Minibinder edits against a TetR family regulator domain, one design at a time

The target is a TetR family transcriptional regulator C-terminal domain-containing protein from unclassified Mycobacterium.

Target sequence: MGANQRSANNSPDEEDVVRSVINEQAQALLRQQRCELQAVTSVADLERWRDRLVTANARRGGAFGCVLGSMVSQLADRDERCRLLLAGYFAEWQRLVAAALRRLQTCGELARDANPEELATGLIAALQGGYVLSQASHDVDDMAAAIDVALSRIRSYVIAE

Starting binder sequence: MSEEEREEEIERRIKDLRFAIGKTEEIIEFLIALLAYLERRMKRRAEEEGKPPTETSIRLFRKYFRQALEAIKELIELIRELERAMS

Predicted structure:
């Protein structure tokens, strides 16, 4: 479905309803991500979080992208209210990842000189780029590779026993 | 047709089927979200205004429901094509 399909052949009134429904889908995605990311207590948990996203995308043949990324490409430069909502959604997603990484620093798994905000931005950017590449190729290999590069940077801060 | 060519054809049809399943799931997920939105809007309007859902909302639901049915028909055709290719 994604933002691309929901806009076709709609009147202005229908577009308002479609945007409202898609926004609720975006909020639902963030609620699910909040539950999953708040449960992260190790780098291994974060790797499982990555695996779940890649597996779910592979079931769809790598197609259709992420609802949030699709909304950016479709609406961010055409609807200022939507742009502000999207900025908030991505900021929250990045905050959830950064909070997880900060917990890993507090428990001693990640080095204290790691920058959780920078790493979170990189991971979410890699995730979004991965959805884009996967959608273009109908294959999740590039998505998995892109996210693994970001996770590899995070792993470089893991404190050896 | 060689065994390698048959295997490639089956893999191609499986890839097509995965995409069609994904398309169908996307439409159904949107319909579920649209139905939930319509139910909440109807409840709010009934409590505040006592009015039914707008024609716009009903027309939009009917449009996407038809799209879901068309996608399901496409899936059935692809499954039958795969069955023929495997026989």
């Amino acid at each position: 479905m994604g933002a691309n399909q929901r806009s076709a052949n709609n009147s202005p009134d229908e577009e308002d309803v479609v945007r409202s429904v898609i926004n609720e889908q975006a909020q639902a995605l963030l609620r699910q991500q909040r539950c999953e990311l708040q449960a992260v207590t190790s780098v291994a948990d974060l790797e499982r979080w990555r695996d779940r996203l890649v597996t779910a995308n592979a079931r769809r043949g790598g197609a259709f992208g992420c609802v949030l990324g699709s909304m950016v490409s479709q609406l961010a430069d055409r609807d200022e209210r939507c742009r502000l909502l999207l900025a908030g959604y991505f900021a929250e997603w990045q905050r959830l990842v950064a909070a997880a990484l900060r917990r890993l620093q507090t428990c001693g798994e990640l080095a204290r000189d790691a920058n959780p905000e920078e790493l979170a931005t990189g991971l979410i950017a890699a995730l979004q780029g991965g959805y884009v590449l996967s959608q273009a190729s109908h294959d999740v290999d590039d998505m998995a590779a892109a996210i693994d590069v970001a996770l590899s940077r995070i792993r470089s801060y893991v404190i050896a026993e | 047709m060689s065994e390698e060519e048959r295997e490639e054809e089956i893999e191609r049809r499986i890839k097509d089927l995965r995409f069609a399943i994904g398309k169908t799931e996307e439409i159904i997920e949107f319909l579920i979200a649209l139905l939930a939105y319509l139910e909440r809007r109807m409840k709010r309007r009934a409590e505040e205004e006592g009015k039914p859902p707008t024609e716009t909302s009903i027309r939009l639901f009917r449009k996407y429901f038809r799209q879901a049915l068309e996608a399901i028909k496409e899936l059935i055709e692809l499954i039958r094509e795969l069955e023929r290719a495997m026989s």

Every structure and every binding outcome described here is computed by a model, and none of it is an experimental finding.

Design 1. Following F30L + Q67N, the target is predicted to be bound worse than by the current lead, which at this point is the starting design. Phe30 sits on the binder's first helix, against target residues Met1, Val18 and Val21. Gln67, on the second helix, has no lasting contact with the target. The model does not place the variant reliably, so its new contacts cannot be read. Leucine keeps the position greasy but loses the flat aromatic ring, which may matter here, though the paired swap leaves the blame unassigned. The starting design remains the lead.

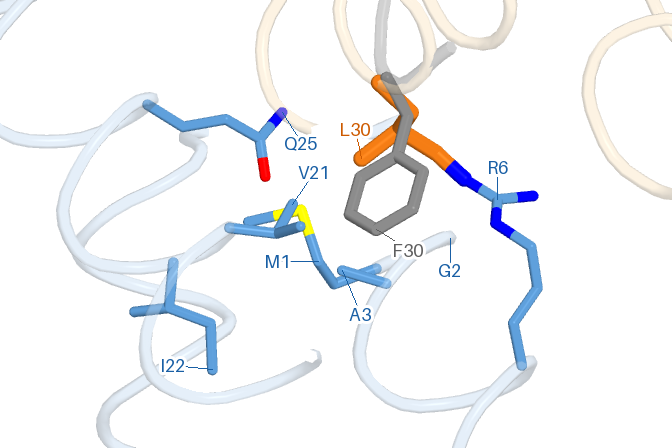
F30L in close-up, with the old side chain in gray, the new one in orange and target residues, including Met1, Val21 and Gln25, in blue. Here and below, any dashes link polar atoms that lie close in one sampled model; the text counts only contacts that most of the models share.

Design 2. The F30M variant looks like a worse binder than the current lead, according to the model. This swap tests position 30 alone. Phe30 again starts against target Met1, Val18 and Val21, and again the variant's pose is too uncertain to show what replaces those contacts. Methionine is hydrophobic but flexible and not aromatic, so the likely inference is that greasiness alone does not fully replace the ring in this design. The lead is unchanged.

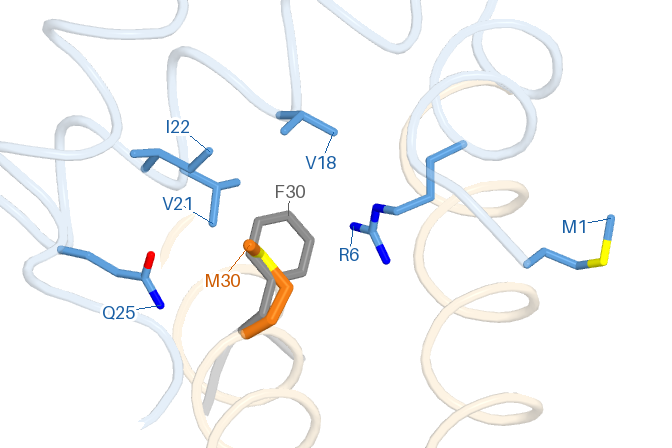
F30M in close-up, with target residues Met1, Val18, Val21 and Gln25 among those drawn.

Design 3. Think of E26N as a neutral edit for predicted binding. In the lead, Glu26 on the first helix hydrogen-bonds to the backbone of target Met1 and Gly2, lies against Met1, Arg60 and Phe64, and forms a salt bridge with Arg60. Asn26 still touches Met1 and Phe64 and gains a hydrogen bond to target Gln5. Asparagine is polar but uncharged, so it gives up the salt bridge; the new hydrogen bond may make up for that. The swap is not carried forward.

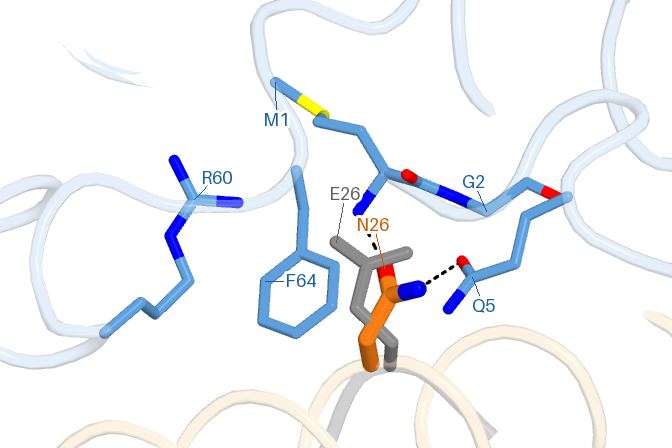
E26N in close-up, with target residues Met1, Gln5, Arg60 and Phe64 among those drawn.

Design 4. G22R leaves predicted binding to the target about unchanged. Gly22, on the first helix, has no side chain to offer and only grazes target Arg60 and Phe64. Arg22 lies against Arg60, Gly61 and Phe64. Elsewhere, however, Phe19 loses Ala63, Glu26 loses its hydrogen bond to the backbone of Gly2, and Glu29 loses its salt bridge with Arg60. Placing a positive side chain beside a positive target residue may be part of why the added contact brings no net gain. The lead stays as it was.

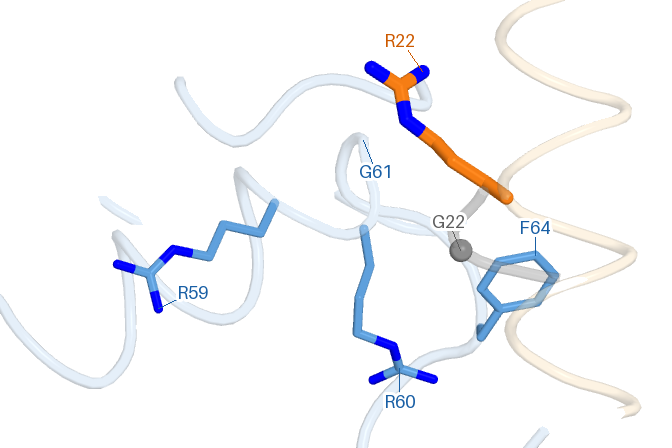
G22R in close-up, with target residues Arg59, Arg60, Gly61 and Phe64 drawn.

Design 5. When K63M + Y64L is modeled, the complex with the target is predicted to be destabilized. Both residues are on the second helix. Lys63 forms a salt bridge with target Glu14 and hydrogen bonds to Asn10 and to the backbone of Asn9, while Tyr64 only brushes nearby residues such as Gln5 and Val18. The variant's own contacts remain unresolved. Methionine carries no charge to pair with Glu14, a plausible cost, but the two swaps cannot be separated. Neither is kept.

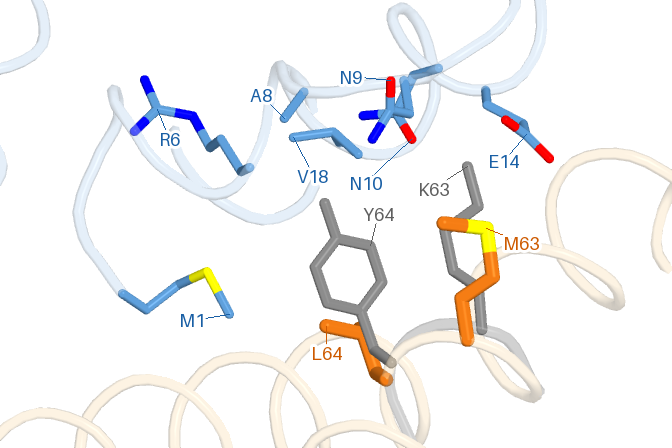
K63M + Y64L laid onto the earlier design's pose, with target residues Asn9, Asn10, Glu14 and Val18 among those drawn.

Design 6. Introducing R40H + Y64Q is predicted to lower binding to the target. Arg40, on the first helix, forms a salt bridge with target Glu24; Tyr64 has only light contact. No dependable pose emerges for the pair. Histidine is often uncharged near neutral pH, so it is a less dependable partner for Glu24 than arginine, and glutamine gives up tyrosine's ring. Either change could contribute. The starting design is still the lead.

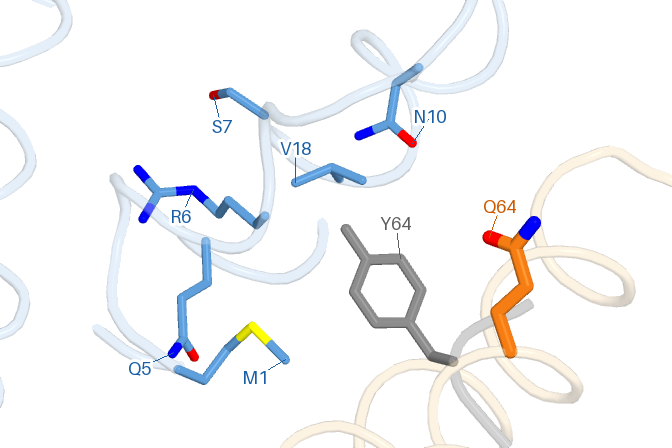
Y64Q laid onto the earlier design's pose, with target residues Met1, Gln5, Asn10 and Val18 among those drawn.

Design 7. Following A33S, the target is predicted to be bound about as well as by the current lead. Ala33, on the first helix, rests against target Gln25. Ser33 keeps that contact and adds a hydrogen bond to the same residue. Binder Glu25 also gains a salt bridge with target Arg59, while Glu26 loses its hydrogen bond to the backbone of Gly2. The small polar gain may simply be offset by that loss. The swap is set aside.

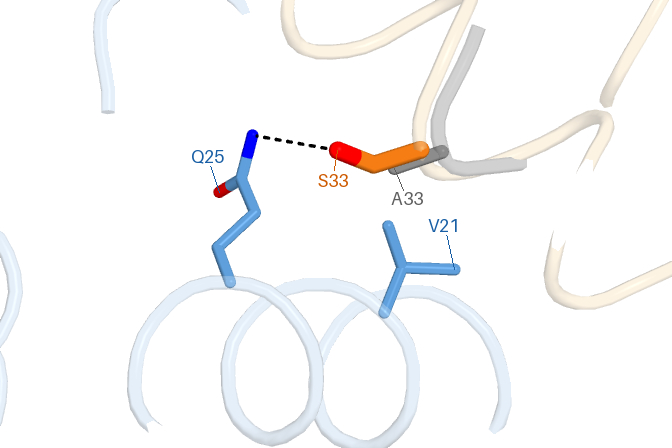
A33S in close-up, with target residues Val21 and Gln25 drawn.

Design 8. The L31N + T56S variant looks like a far better binder than the current lead in the model's estimate, so it becomes the new lead. Leu31, on the first helix, has no steady target contact, and neither does Asn31. On the second helix, Thr56 rests against target Asp13 and Glu14, whereas Ser56 hydrogen-bonds to Asp13. The whole pose also shifts. Lys15 gains a salt bridge with target Asp139, Asp16 a hydrogen bond to His138, and Phe19 contact with Gly62. In exchange, Phe19 loses Phe64, Glu26 its salt bridge with Arg60, and Ala33 its contact with Gln25. The new polar and charged pairings may help, but the contacts do not show which swap drives the gain.

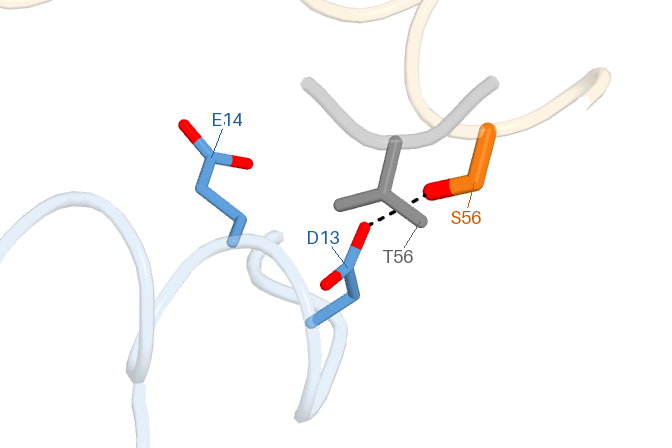
T56S in close-up, with target residues Asp13 and Glu14 drawn.

Design 9. Think of K23Y + S56A as a large downgrade to predicted binding. In the new lead, Lys23 on the first helix lies against target Ala63, and Ser56 hydrogen-bonds to Asp13. The variant has no trustworthy pose. Alanine has no hydroxyl, so it cannot keep the Asp13 hydrogen bond, which may account for some of the loss; the share due to Tyr23 is unknown. The lead from Design 8 stands.

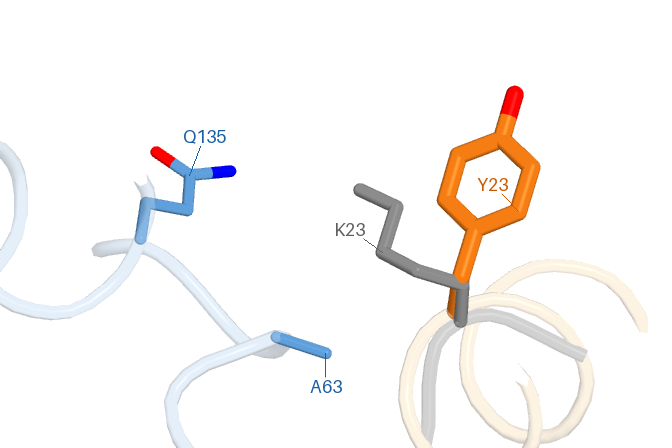
K23Y laid onto the earlier design's pose, with target residues Ala63 and Gln135 drawn.

Design 10. R18F + F30M leaves predicted binding to the target about unchanged. Arg18, on the first helix, only skims target Arg60, and Phe18 does little more, reaching Arg60 and Gly61. Phe30 now sits against Val21, Ile22 and Gln25; Met30 keeps only Val21. Methionine at position 30 is therefore tolerated here, unlike in Design 2, perhaps because the pose differs or because Phe18 compensates. The contacts do not settle which. The lead is retained.

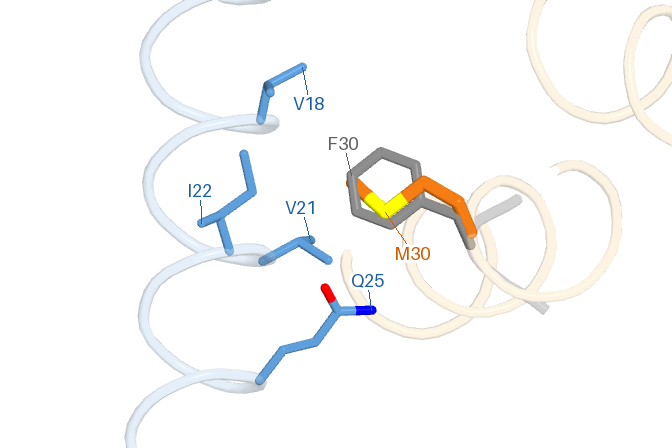
F30M in close-up, with target residues Val18, Val21, Ile22 and Gln25 drawn.

Design 11. When R18V + Y37W is modeled, the complex with the target is predicted to be strongly destabilized. Tyr37, on the first helix, rests against target Val17, Ser20 and Val21 and hydrogen-bonds to Ser20. Trp37 touches the same residues without that hydrogen bond, and Val18 gains contact with His138. The pose shifts, and Lys15 loses Asp139, Asp16 loses His138, and Phe19 loses Gly62. Tryptophan's bulk may be hard to fit, but Val18 changes at the same time, so this is tentative. Neither swap is kept.

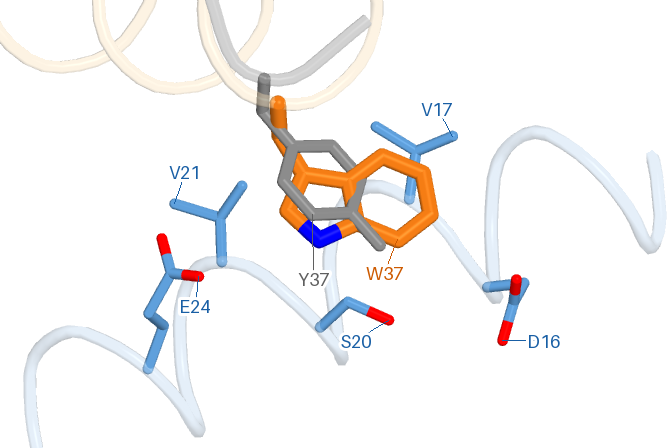
Y37W with the old binder laid onto the new pose, and target residues Val17, Ser20, Val21 and Glu24 among those drawn.

Design 12. Introducing K15S + K63N is predicted to lower binding to the target sharply. Lys15, on the first helix, forms a salt bridge with target Asp139, and Lys63, on the second, forms one with Glu14. The variant's pose is unreliable, so replacement contacts are unknown. Serine and asparagine are both uncharged and cannot form either salt bridge, which fits the large drop without dividing it between the positions. The lead does not move.

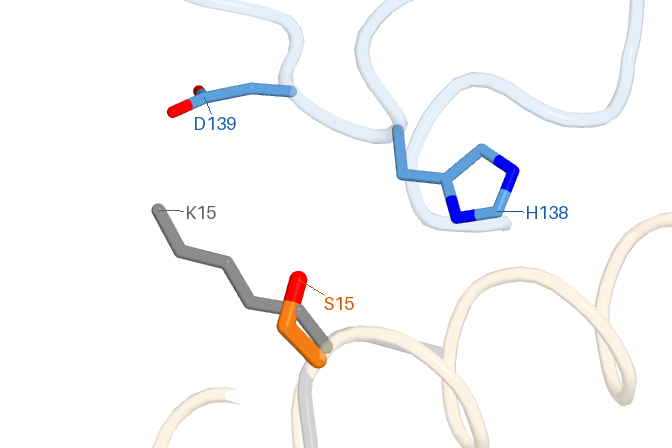
K15S laid onto the earlier design's pose, with target residues His138 and Asp139 drawn.

Design 13. Following E26N, the target is predicted to be bound better than by the current lead, and the swap is carried forward. It is the same swap as in Design 3, on a different background. Here Glu26 only skims target Arg60, Ala63, Phe64 and Gly65. Asn26 rests against Met1 and hydrogen-bonds to Arg60 and to the backbone of Ala63. Glu25 also gains contact with Arg60, while Lys23 loses Ala63. With no salt bridge left to sacrifice, a neutral polar side chain plausibly has more to gain.

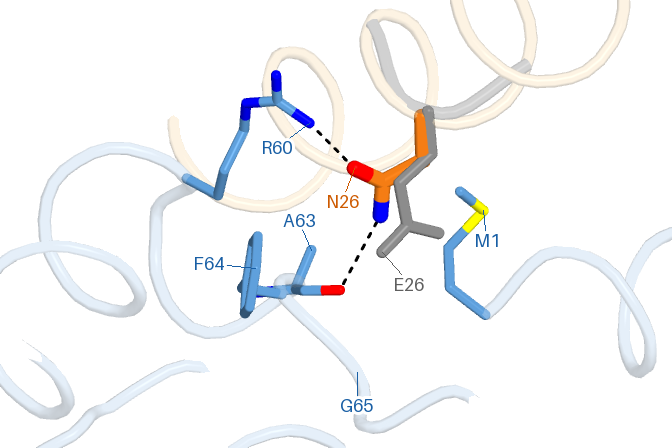
E26N in close-up, with target residues Met1, Arg60, Ala63 and Phe64 among those drawn.

Design 14. The Y64F variant looks like neither a better nor a worse binder than the current lead, as far as the model can tell. Tyr64 now lies against target Glu14 and hydrogen-bonds to it. Phe64 keeps the contact but, lacking a hydroxyl, loses the hydrogen bond. Leu34 gains Val17 and Leu60 gains Asp13, which may balance the loss. The lead keeps its tyrosine.

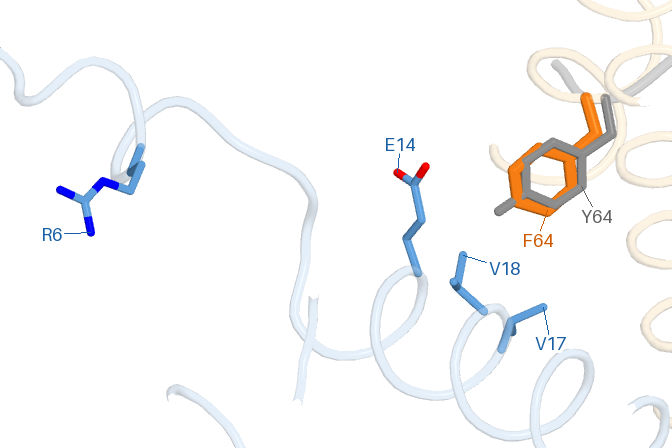
Y64F in close-up, with target residues Arg6, Glu14, Val17 and Val18 drawn.

Design 15. Think of F19L as a downgrade to predicted binding. Phe19, on the first helix, rests against target Gly62, Ala63, Gln135 and His138. Leu19 touches only Gly61 and His138. Lys23 and Asn26 gain Phe64, and Leu60 gains Asp13, but Lys15 loses its salt bridge with Asp139, Asp16 its hydrogen bond to His138, and Glu25 its contact with Arg60. The smaller, non-aromatic side chain probably fills this site less well. The lead is unchanged.

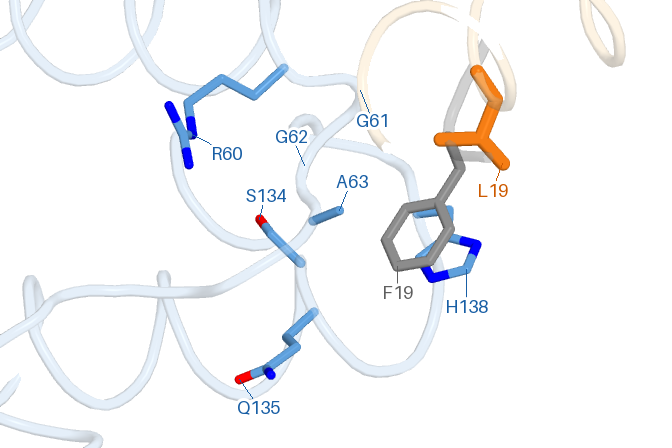
F19L in close-up, with target residues Gly62, Ala63, Gln135 and His138 among those drawn.

The overall best is therefore the lead from Design 13, which is the starting design with L31N, T56S and E26N. It is predicted to bind far better than the start.

Final binder sequence: MSEEEREEEIERRIKDLRFAIGKTENIIEFNIALLAYLERRMKRRAEEEGKPPTESSIRLFRKYFRQALEAIKELIELIRELERAMS

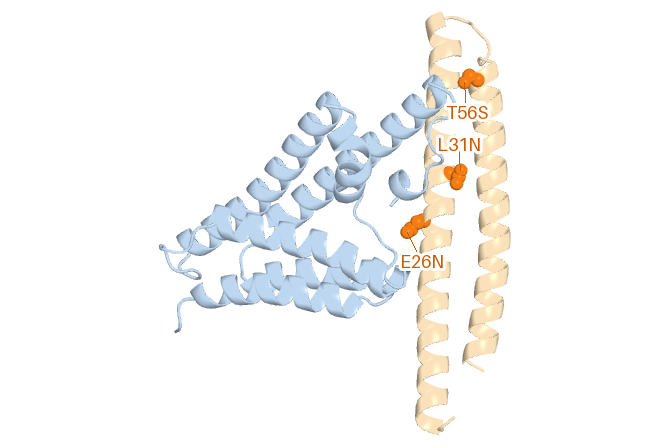
The whole final complex, with the target in pale blue, the binder in pale orange and the side chains that differ from the start as orange spheres.

What this target wants from a binder, as far as the predictions go, is a first helix that combines a greasy stripe with well-placed charges. Phe30, Leu34 and Tyr37 cover target Val17, Val18 and Val21. Phenylalanine is the safer choice at position 30, although methionine is tolerated in the later background alongside R18F. Tyrosine is favored at 37, with the caution that tryptophan was tried only together with R18V. At position 19, the predictions favor an aromatic side chain against the loop around Gly62 and His138.

Charge should match the target's. Lys15 faces Asp139, Arg40 faces Glu24 and Lys63 faces Glu14, and every variant that removes one of these positive side chains is predicted to be worse, always with a second swap present. Near Arg60, acidic Glu25 and Glu29 fit, while an added arginine at 22 brings no benefit. Position 26 depends on background: asparagine is neutral at first and helpful once the pose has shifted. At 56, a small hydroxyl side chain that can reach Asp13 is favored, though its effect is never isolated. At 64, an aromatic ring suffices, with or without the hydroxyl.

The predictions advise against trimming the aromatic at 19, stripping the positive charges that face acidic residues, and judging a swap by its own contacts alone, since a shift in pose can change what the same residue does.